# Editing a nanobody against a Streptomyces SH3b domain-containing protein

The target was an SH3b domain-containing protein from Streptomyces.

Target sequence: MLRTIKAAGVAAAAALALTGFAAAPASAAALHTGGYLDCDLYSVDAWGSGYTPGQTIVVHHLGDFTPAQDTLVVEADGTWYVDDRPFSGWAYTVEVRDTQGNVLDSQWIHQCGIW

Starting nanobody, numbered sequentially rather than by an antibody scheme: QVQLVESGGGLVQAGGSLRLSCAASRRTVRILATAWFRQAPGKEREFVAKIRARRGITTYGDSVKGRFTISRDNAEYLVYLQMDSLKPEDTAVYYCAAFALVRSESPLEPEEYWGQGTQVTVSS

Predicted complex (target, then binder):
């Protein structure tokens, strides 16, 4: 009953536990990652939930220009956010990695927000 | 949920000034942007001004540029609309709105929150 979560660490990381692993991940909530692109004011926001509390993550802000990133620690409730990150472009990909460079989740934002 | 409360509306003569305030609840909320809209009777709701929360960058509707100024308190939960050189055409109900993240057990997603509005009336 693998509740395969897209880009969920379970898919890639479940293989890491195969050798004598602890209990399988509880039917883990899917990672949820979102982003918002403000084309008028040249900013992005990004957020997530269902992440591992206390995990250090690297949030990559990808678009038409030089990529930027933010390193942060997932809150005790499994959430994180980055607000009002300078950004210019018409498309935005938020890509979340662990500290070893593994992609945990990613989301394509293909339209400007009205806010 | 998030509560937005507008204040500062009233009656003013043309050429006068008013300052509107918008207060939002602070706990469990991350405000990403705050905006003012207005609606006159029989008209569509019109964008007035927007401010991004962290850097304070602003933009305005064409009909109010140069006369209105949106700003925020350092506490990030108070947003103001200074309205100068008021005209009868500015008569409307003014609404504060916020685009905000509220922590919950469901997937974290920002939502729109609206105040109940405050009346501004500009007499000739």
């Amino acid at each position: 009953m693998l509740r395969t979560i897209k880009a969920a660490g379970v898919a890639a990381a479940a293989a890491l536990a195969l050798t004598g692993f602890a209990a399988a991940p509880a039917s883990a909530a899917a990672l949820h990652t979102g982003g918002y692109l403000d084309c008028d004011l040249y900013s992005v926001d990004a957020w997530g939930s269902g992440y591992t509390p206390g995990q250090t993550i690297v949030v990559h802000h990808l678009g038409d220009f030089t990529p930027a990133q933010d390193t942060l620690v997932v809150e005790a409730d499994g959430t994180w956010y980055v607000d009002d990150r300078p950004f210019s472009g018409w498309a935005y990909t938020v890509e979340v990695r662990d500290t070893q460079g593994n992609v945990l989740d990613s989301q394509w934002i293909h339209q400007c927000g009205i806010w | 949920q998030v509560q937005l409360v507008e204040s500062g509306g009233g009656l003013v003569q043309a050429g006068g000034s008013l300052r509107l305030s918008c207060a939002a609840s602070r706990r469990t909320v991350r405000i990403l942007a705050t905006a003012w809209f207005r609606q006159a009777p029989g008209k569509e709701r019109e964008f007035v001004a927007k401010i991004r929360a962290r850097r304070g960058i602003t933009t305005y509707g064409d009909s109010v540029k140069g006369r209105f100024t949106i700003s925020r308190d350092n506490a990030e939960y108070l947003v103001y609309l200074q309205m100068d050189s008021l005209k009868p055409e500015d008569t409307a109900v003014y609404y504060c709105a916020a685009f905000a993240l509220v922590r919950s057990e469901s997937p974290l997603e920002p939502e729109e929150y609206w105040g109940q509005g405050t009346q501004v009336t500009v007499s000739s």

All structures and outcomes below were predicted by computer, and none was tested experimentally.

## Trial 1: F99->L

F99, in the binder's CDR3, lay against the target's Y36 and W115. With leucine in its place, predicted binding was essentially unchanged, and the starting design remained the reference, the best design so far.

L99 touched the same two rings, suggesting that a nonpolar side chain could serve here without being aromatic.

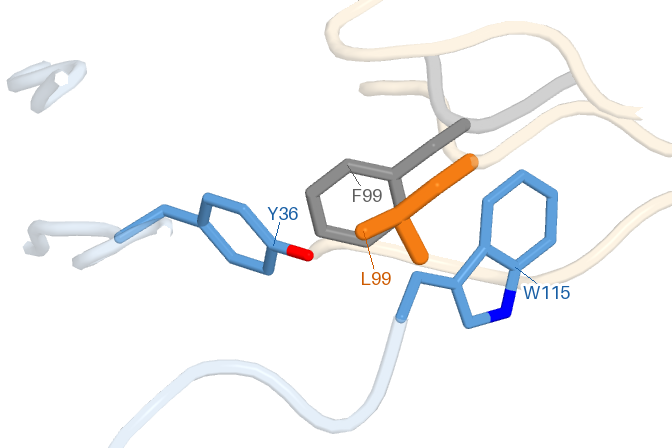
F99->L beside target Y36 and W115, with the old side chain in gray, the new one in orange and target residues in blue. Dashes in these pictures mark polar contacts in a single prediction; the text follows the consensus of the predictions, so the two can differ.

## Trial 2: R55->E and P110->R

In CDR2, R55 formed hydrogen bonds and a salt bridge with target D84 and touched target P86. In CDR3, P110 rested on target W47. Together the edits caused a large predicted loss and were dropped.

The variant could not be placed reliably on the target. Glutamate may have been repelled by D84, or arginine may have fitted poorly beside W47, but the two effects were not separated.

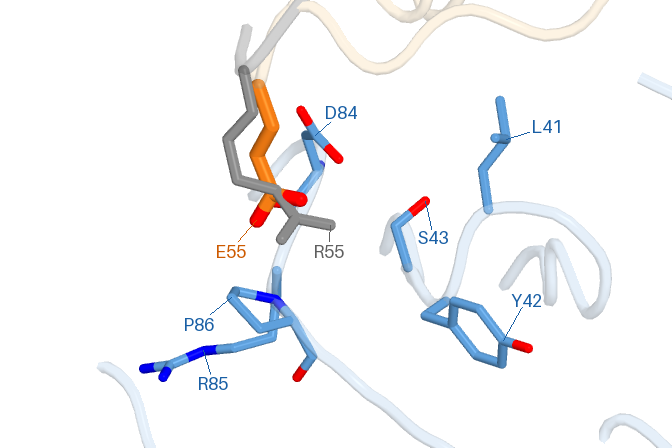
R55->E, overlaid on the reference pose, near target S43, D84, R85 and P86.

## Trial 3: S106->G and E111->Y

Neither S106 nor E111, both in CDR3, touched the target consistently. Predicted binding was stronger after the edits, and the variant became the reference.

The new residues made no lasting contact either. Elsewhere, binder K50, R52 and R103 gained hydrogen bonds to the target backbone at I114, W115 and D77, respectively, while R52 lost its salt bridge to target D38. An indirect effect on loop shape was plausible, though neither edit could be credited alone.

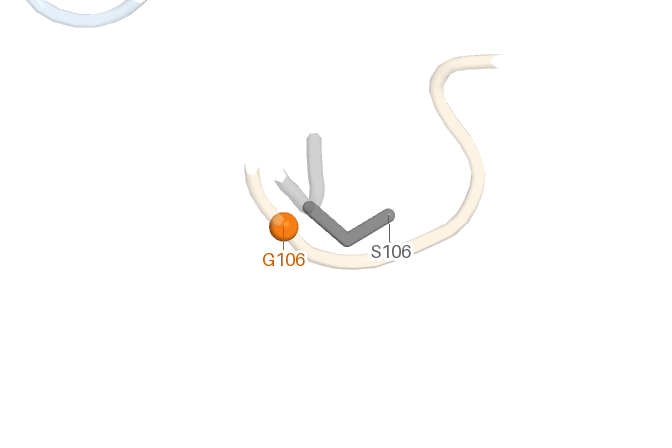
S106->G, with no target residue near enough to be drawn.

## Trial 4: R52->F, F99->T and E112->D

R52 in CDR2 formed salt bridges with target D45 and D84 and also contacted L41 and W115. In CDR3, F99 touched target Y36 and W115, and E112 hydrogen-bonded to W115. The variant was expected to be a much weaker binder and was set aside.

No dependable binding arrangement emerged. Phenylalanine could not have kept arginine's salt bridges, and the shorter threonine and aspartate may have fallen short of W115.

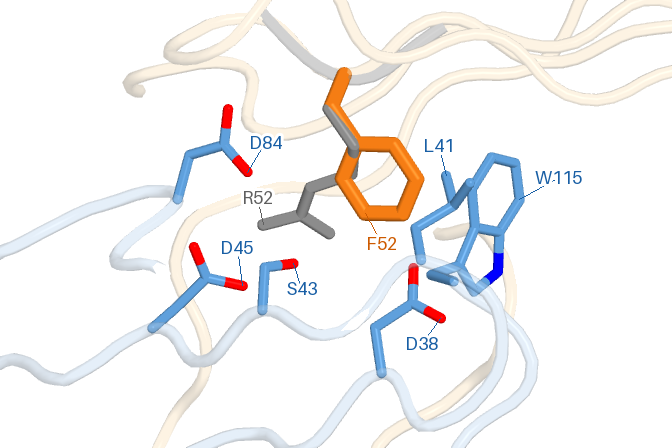
R52->F, overlaid on the reference pose, among target D38, L41, D45, D84 and W115.

## Trial 5: R30->G, R54->N and F99->D

R30 in CDR1 hydrogen-bonded to target Y81, R54 in CDR2 lay along target D83 and D84, and F99 met target Y36 and W115. Predicted binding was far weaker with these edits, so the reference stood.

The complex was too uncertain to show contacts. Removing positive charges near an acidic surface could have hurt, as could putting a carboxylate against aromatic rings.

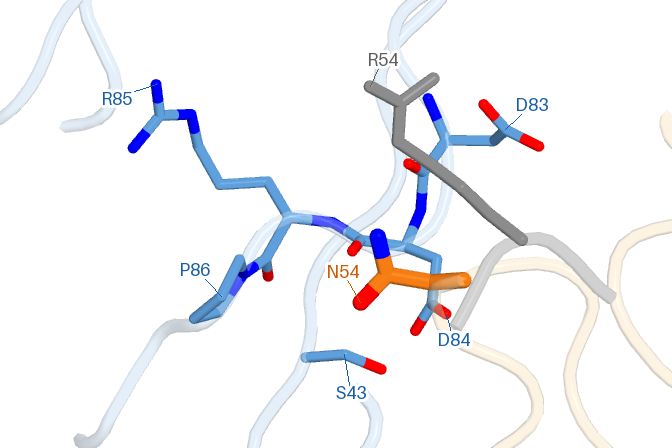
R54->N, overlaid on the reference pose, near target D83, D84, R85 and P86.

## Trial 6: F99->I and E109->V

Within CDR3, F99 sat against target Y36 and W115, whereas E109 had no regular partner. This pair of edits was expected to reduce affinity and was not kept.

I99 retained Y36 but lost W115. The binder shifted, and its A35 and K50 also lost their packing against W115. Isoleucine branches closer to the backbone than the tolerated leucine and may have fitted less well, although E109->V could also have contributed.

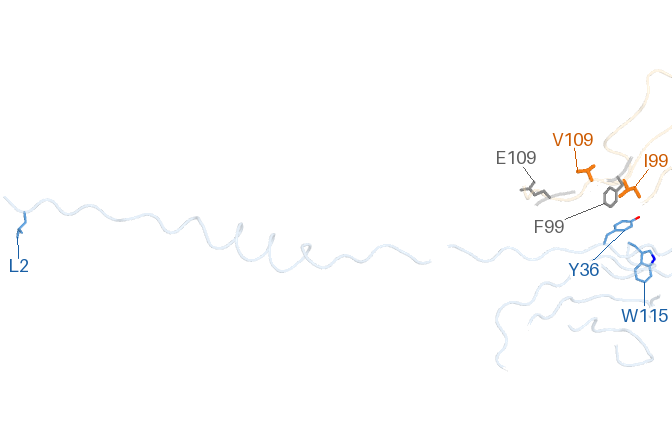
F99->I and E109->V with target L2, Y36 and W115.

## Trial 7: I57->F

I57 in CDR2 made a nonpolar contact with target L41. Changing it to phenylalanine brought a predicted gain, and the edit was carried forward.

F57 still touched L41, and binder R52 regained its salt bridge to target D38. The broader ring may have covered the leucine better and helped settle CDR2 against the nearby acidic residues.

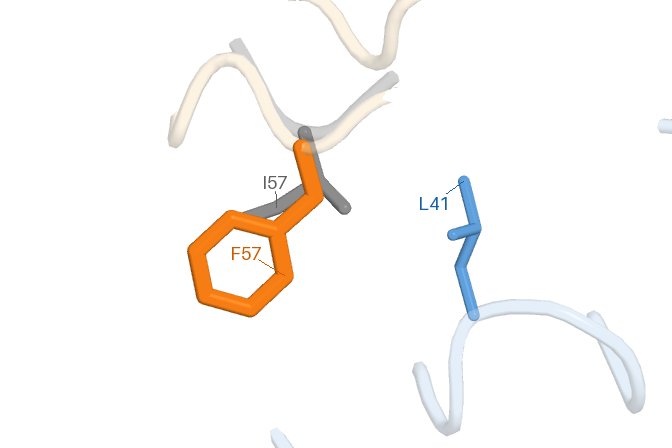
I57->F beside target L41.

## Trial 8: L101->Y

L101 in CDR3 nestled against target W47 and Y81. Tyrosine at this position was expected to reduce affinity sharply, so leucine stayed.

The prediction offered no trustworthy placement. The site probably lacked room for a longer, rigid side chain or a partner for its hydroxyl. Aromatic target residues did not necessarily call for an aromatic partner.

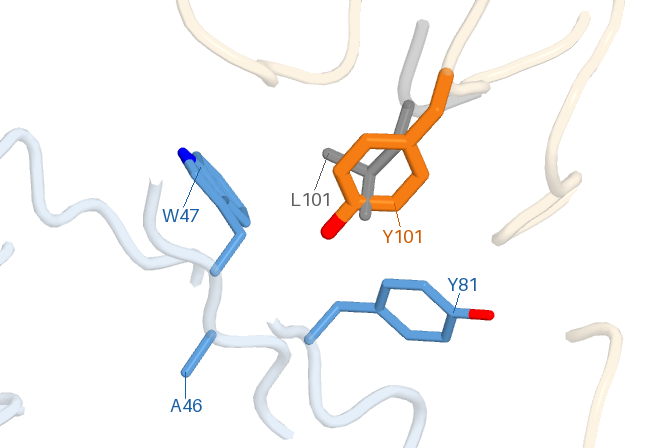
L101->Y beside target A46, W47 and Y81.

## Trial 9: F99->D

Binder F99, still against target Y36 and W115, was changed to aspartate on its own. A large predicted loss followed, and the edit was discarded.

The variant's position on the target was unresolved. Burying a charge against these rings probably cost it favorable contacts with water, a penalty that leucine avoided. This edit alone could have accounted for trial 5, which therefore said little about binder R30 and R54.

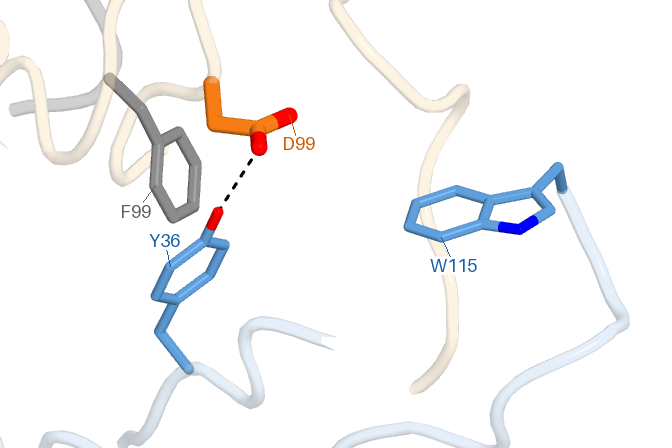
F99->D beside target Y36 and W115.

## Trial 10: R30->Y, A35->K and F57->I

In CDR1, R30 touched target Y81 and formed a salt bridge with D83, while A35 met target W115. F57 in CDR2 covered target L41. Predicted binding became much weaker, and none of the edits was retained.

In a shifted pose, Y30 kept Y81 without the salt bridge, K35 still met W115, and I57 only grazed target D84. Binder K50 lost its salt bridge to target D38. Lost charge pairing, crowding by lysine and the reversal of trial 7 were all plausible contributors.

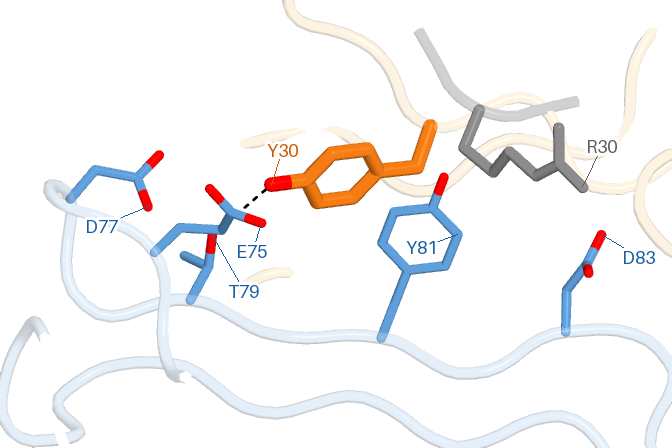
R30->Y near target D77, T79, Y81 and D83.

## Trial 11: T59->S and L108->M

T59 in CDR2 touched target L41. L108 in CDR3 leaned on target W47 and T79, and its backbone hydrogen-bonded to W47 and S49. The variant was expected to be a weaker binder, leaving the reference in place.

S59 still reached L41. M108 preserved the backbone bonds but lost the side-chain packing, hinting that leucine's branched shape suited this surface better. The methyl group removed at position 59 may also have mattered.

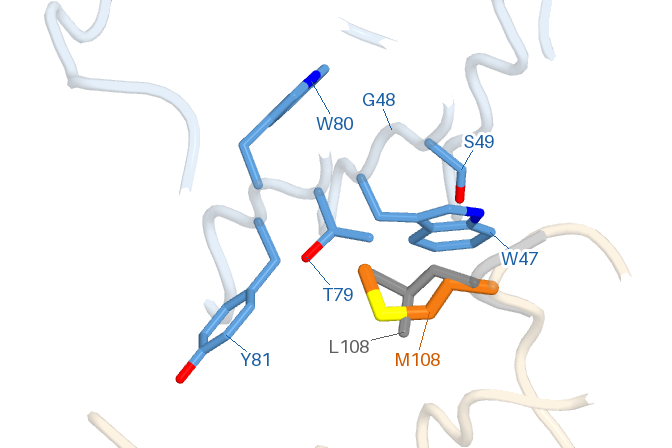
L108->M near target W47, S49, T79 and Y81.

## Trial 12: A97->N

A97, at the base of CDR3, touched target W115. Asparagine there gave a predicted loss and was not adopted.

N97 found no stable partner, the binder moved, and its A35 and K50 no longer lay against W115. A larger, polar side chain probably disturbed the space that held this tryptophan.

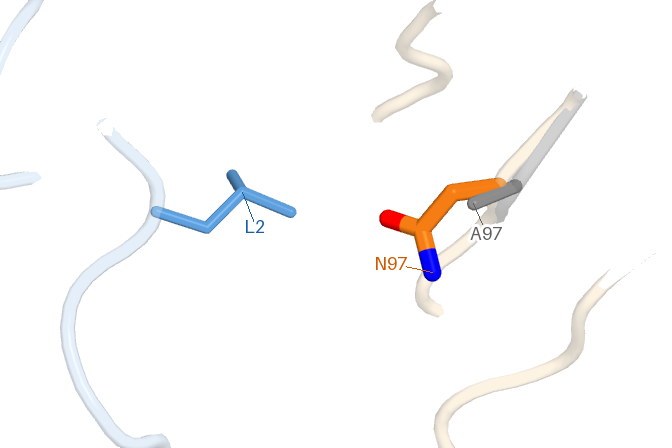
A97->N near target L2, with the reference binder overlaid on the new pose.

## Trial 13: R103->K, S104->T and P110->A

All three positions lay in CDR3. R103 formed a salt bridge with target D77, S104 had no persistent contact, and P110 touched target W47. The combination was expected to enhance affinity and became the reference.

K103 rested against target T79 instead of pairing with D77, T104 remained without a partner, and A110 kept W47. These contacts did not explain the gain or single out an edit.

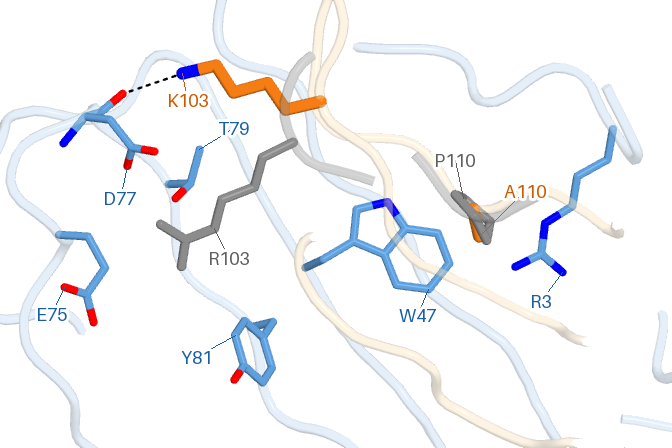
R103->K and P110->A with target W47, D77, T79 and Y81.

## Trial 14: A33->F

A33 in CDR1 touched target W115. With phenylalanine there, predicted binding was stronger, and the edit joined the reference.

F33 reached target Y36 as well as W115. The ring probably filled space that alanine had left open, outweighing the loss of a backbone hydrogen bond between binder L108 and target W47.

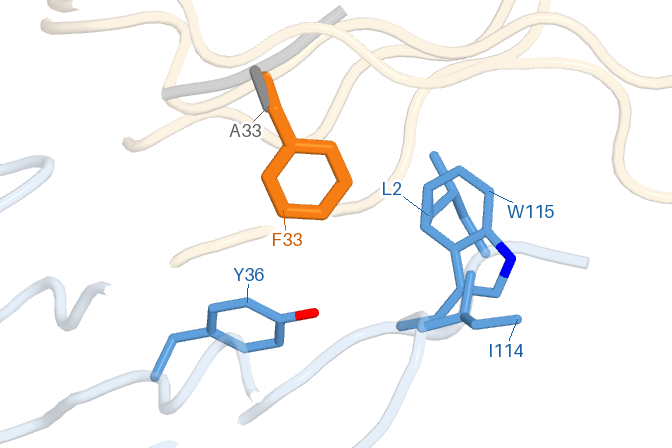
A33->F among target L2, Y36, I114 and W115.

## Trial 15: F33->A, R52->Y and E112->D

Binder F33 lay against target Y36 and W115, R52 formed salt bridges with target D38, D45 and D84, and E112 now touched target R3. The edits produced a large predicted loss and were dropped.

The binder changed position, leaving A33 and D112 without regular contacts and Y52 against target Y81. Binder R54 lost its hydrogen bonds to the target backbone. Undoing trial 14 and removing the charge at position 52 probably both contributed.

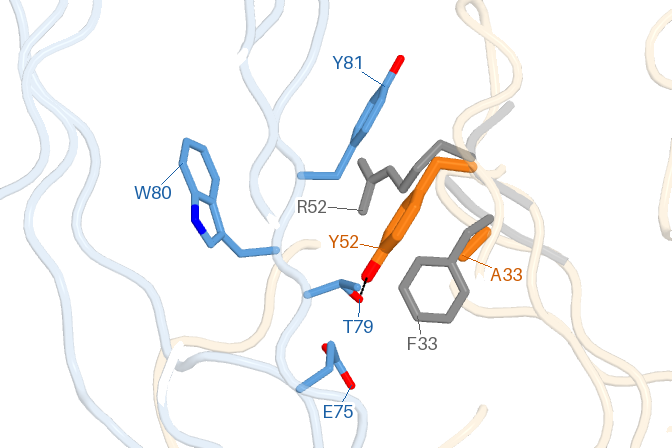
R52->Y and F33->A near target T79, W80 and Y81, with the reference binder overlaid on the new pose.

## Trial 16: L32->N, F99->L and L108->M

L32 in CDR1 touched target D45 and D83. In CDR3, F99 now met target I5 and Y36, and L108 lay on target W47 and T79. Predicted binding was far weaker, so the reference was unchanged.

No reliable complex was obtained. Asparagine and methionine may each have weakened packing. F99->L had been neutral in trial 1, but its surroundings had since changed, so it could not be assumed harmless.

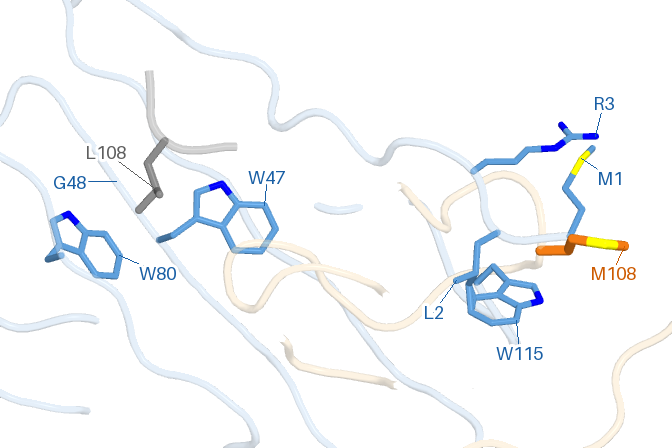
L108->M, overlaid on the reference pose, near target W47, G48 and W80.

## Trial 17: L32->F, R52->S and R55->K

Binder L32 contacted target D45 and D83, R52 paired with target D38, D45 and D84, and R55 engaged target D84 and P86. The variant was expected to be a much weaker binder and was not kept.

F32 touched target D45 and W47. S52 and K55 each hydrogen-bonded to D84, but neither formed a salt bridge. The loss of that charge network was a likely cause, although an effect of the bulkier F32 could not be excluded.

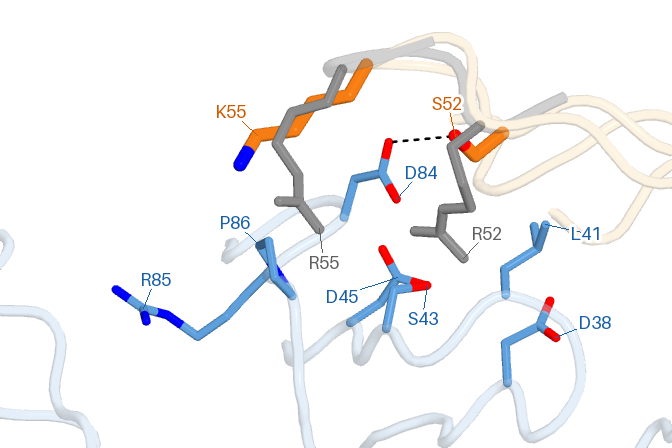
R55->K and R52->S near target D38, D45, D84 and P86.

## The final design

The best design came from trial 14, and its predicted binding was far stronger than that of the start. It carried A33->F, I57->F, R103->K, S104->T, S106->G, P110->A and E111->Y, and its interface was modelled with confidence.

Final sequence: QVQLVESGGGLVQAGGSLRLSCAASRRTVRILFTAWFRQAPGKEREFVAKIRARRGFTTYGDSVKGRFTISRDNAEYLVYLQMDSLKPEDTAVYYCAAFALVKTEGPLEAYEYWGQGTQVTVSS

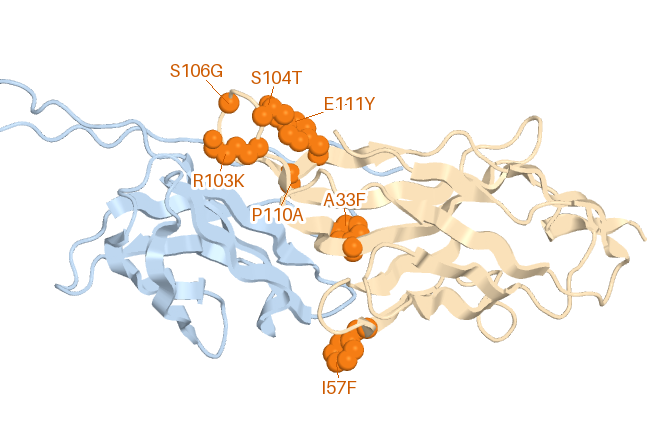
The whole final complex, with the target in pale blue, the binder in pale orange and side chains that differ from the start as orange spheres.

## What the predictions favored

Opposite the target's acidic D38, D45, D83 and D84, the predictions favored positive side chains. Binder R30, K50, R52 and R55 supplied salt bridges, while R54 hydrogen-bonded to the target backbone. Every variant that replaced R52 or R55 showed a large predicted loss, though always alongside other edits.

Around target Y36 and W115, they favored nonpolar residues of suitable size: phenylalanine at binder positions 33 and 99, and alanine at 35 and 97, with framework F37 also touching W115. Along target W47, T79 and Y81, leucine suited binder position 101 and, less certainly, 108. Phenylalanine was preferred to isoleucine at binder position 57, although its contact with target L41 was absent from the final model.

The clearest things to avoid, each tested alone, were aspartate at binder position 99, tyrosine at 101 and asparagine at 97. Overall, the predictions favored keeping CDR2 positively charged and adding nonpolar bulk only where there appeared to be room.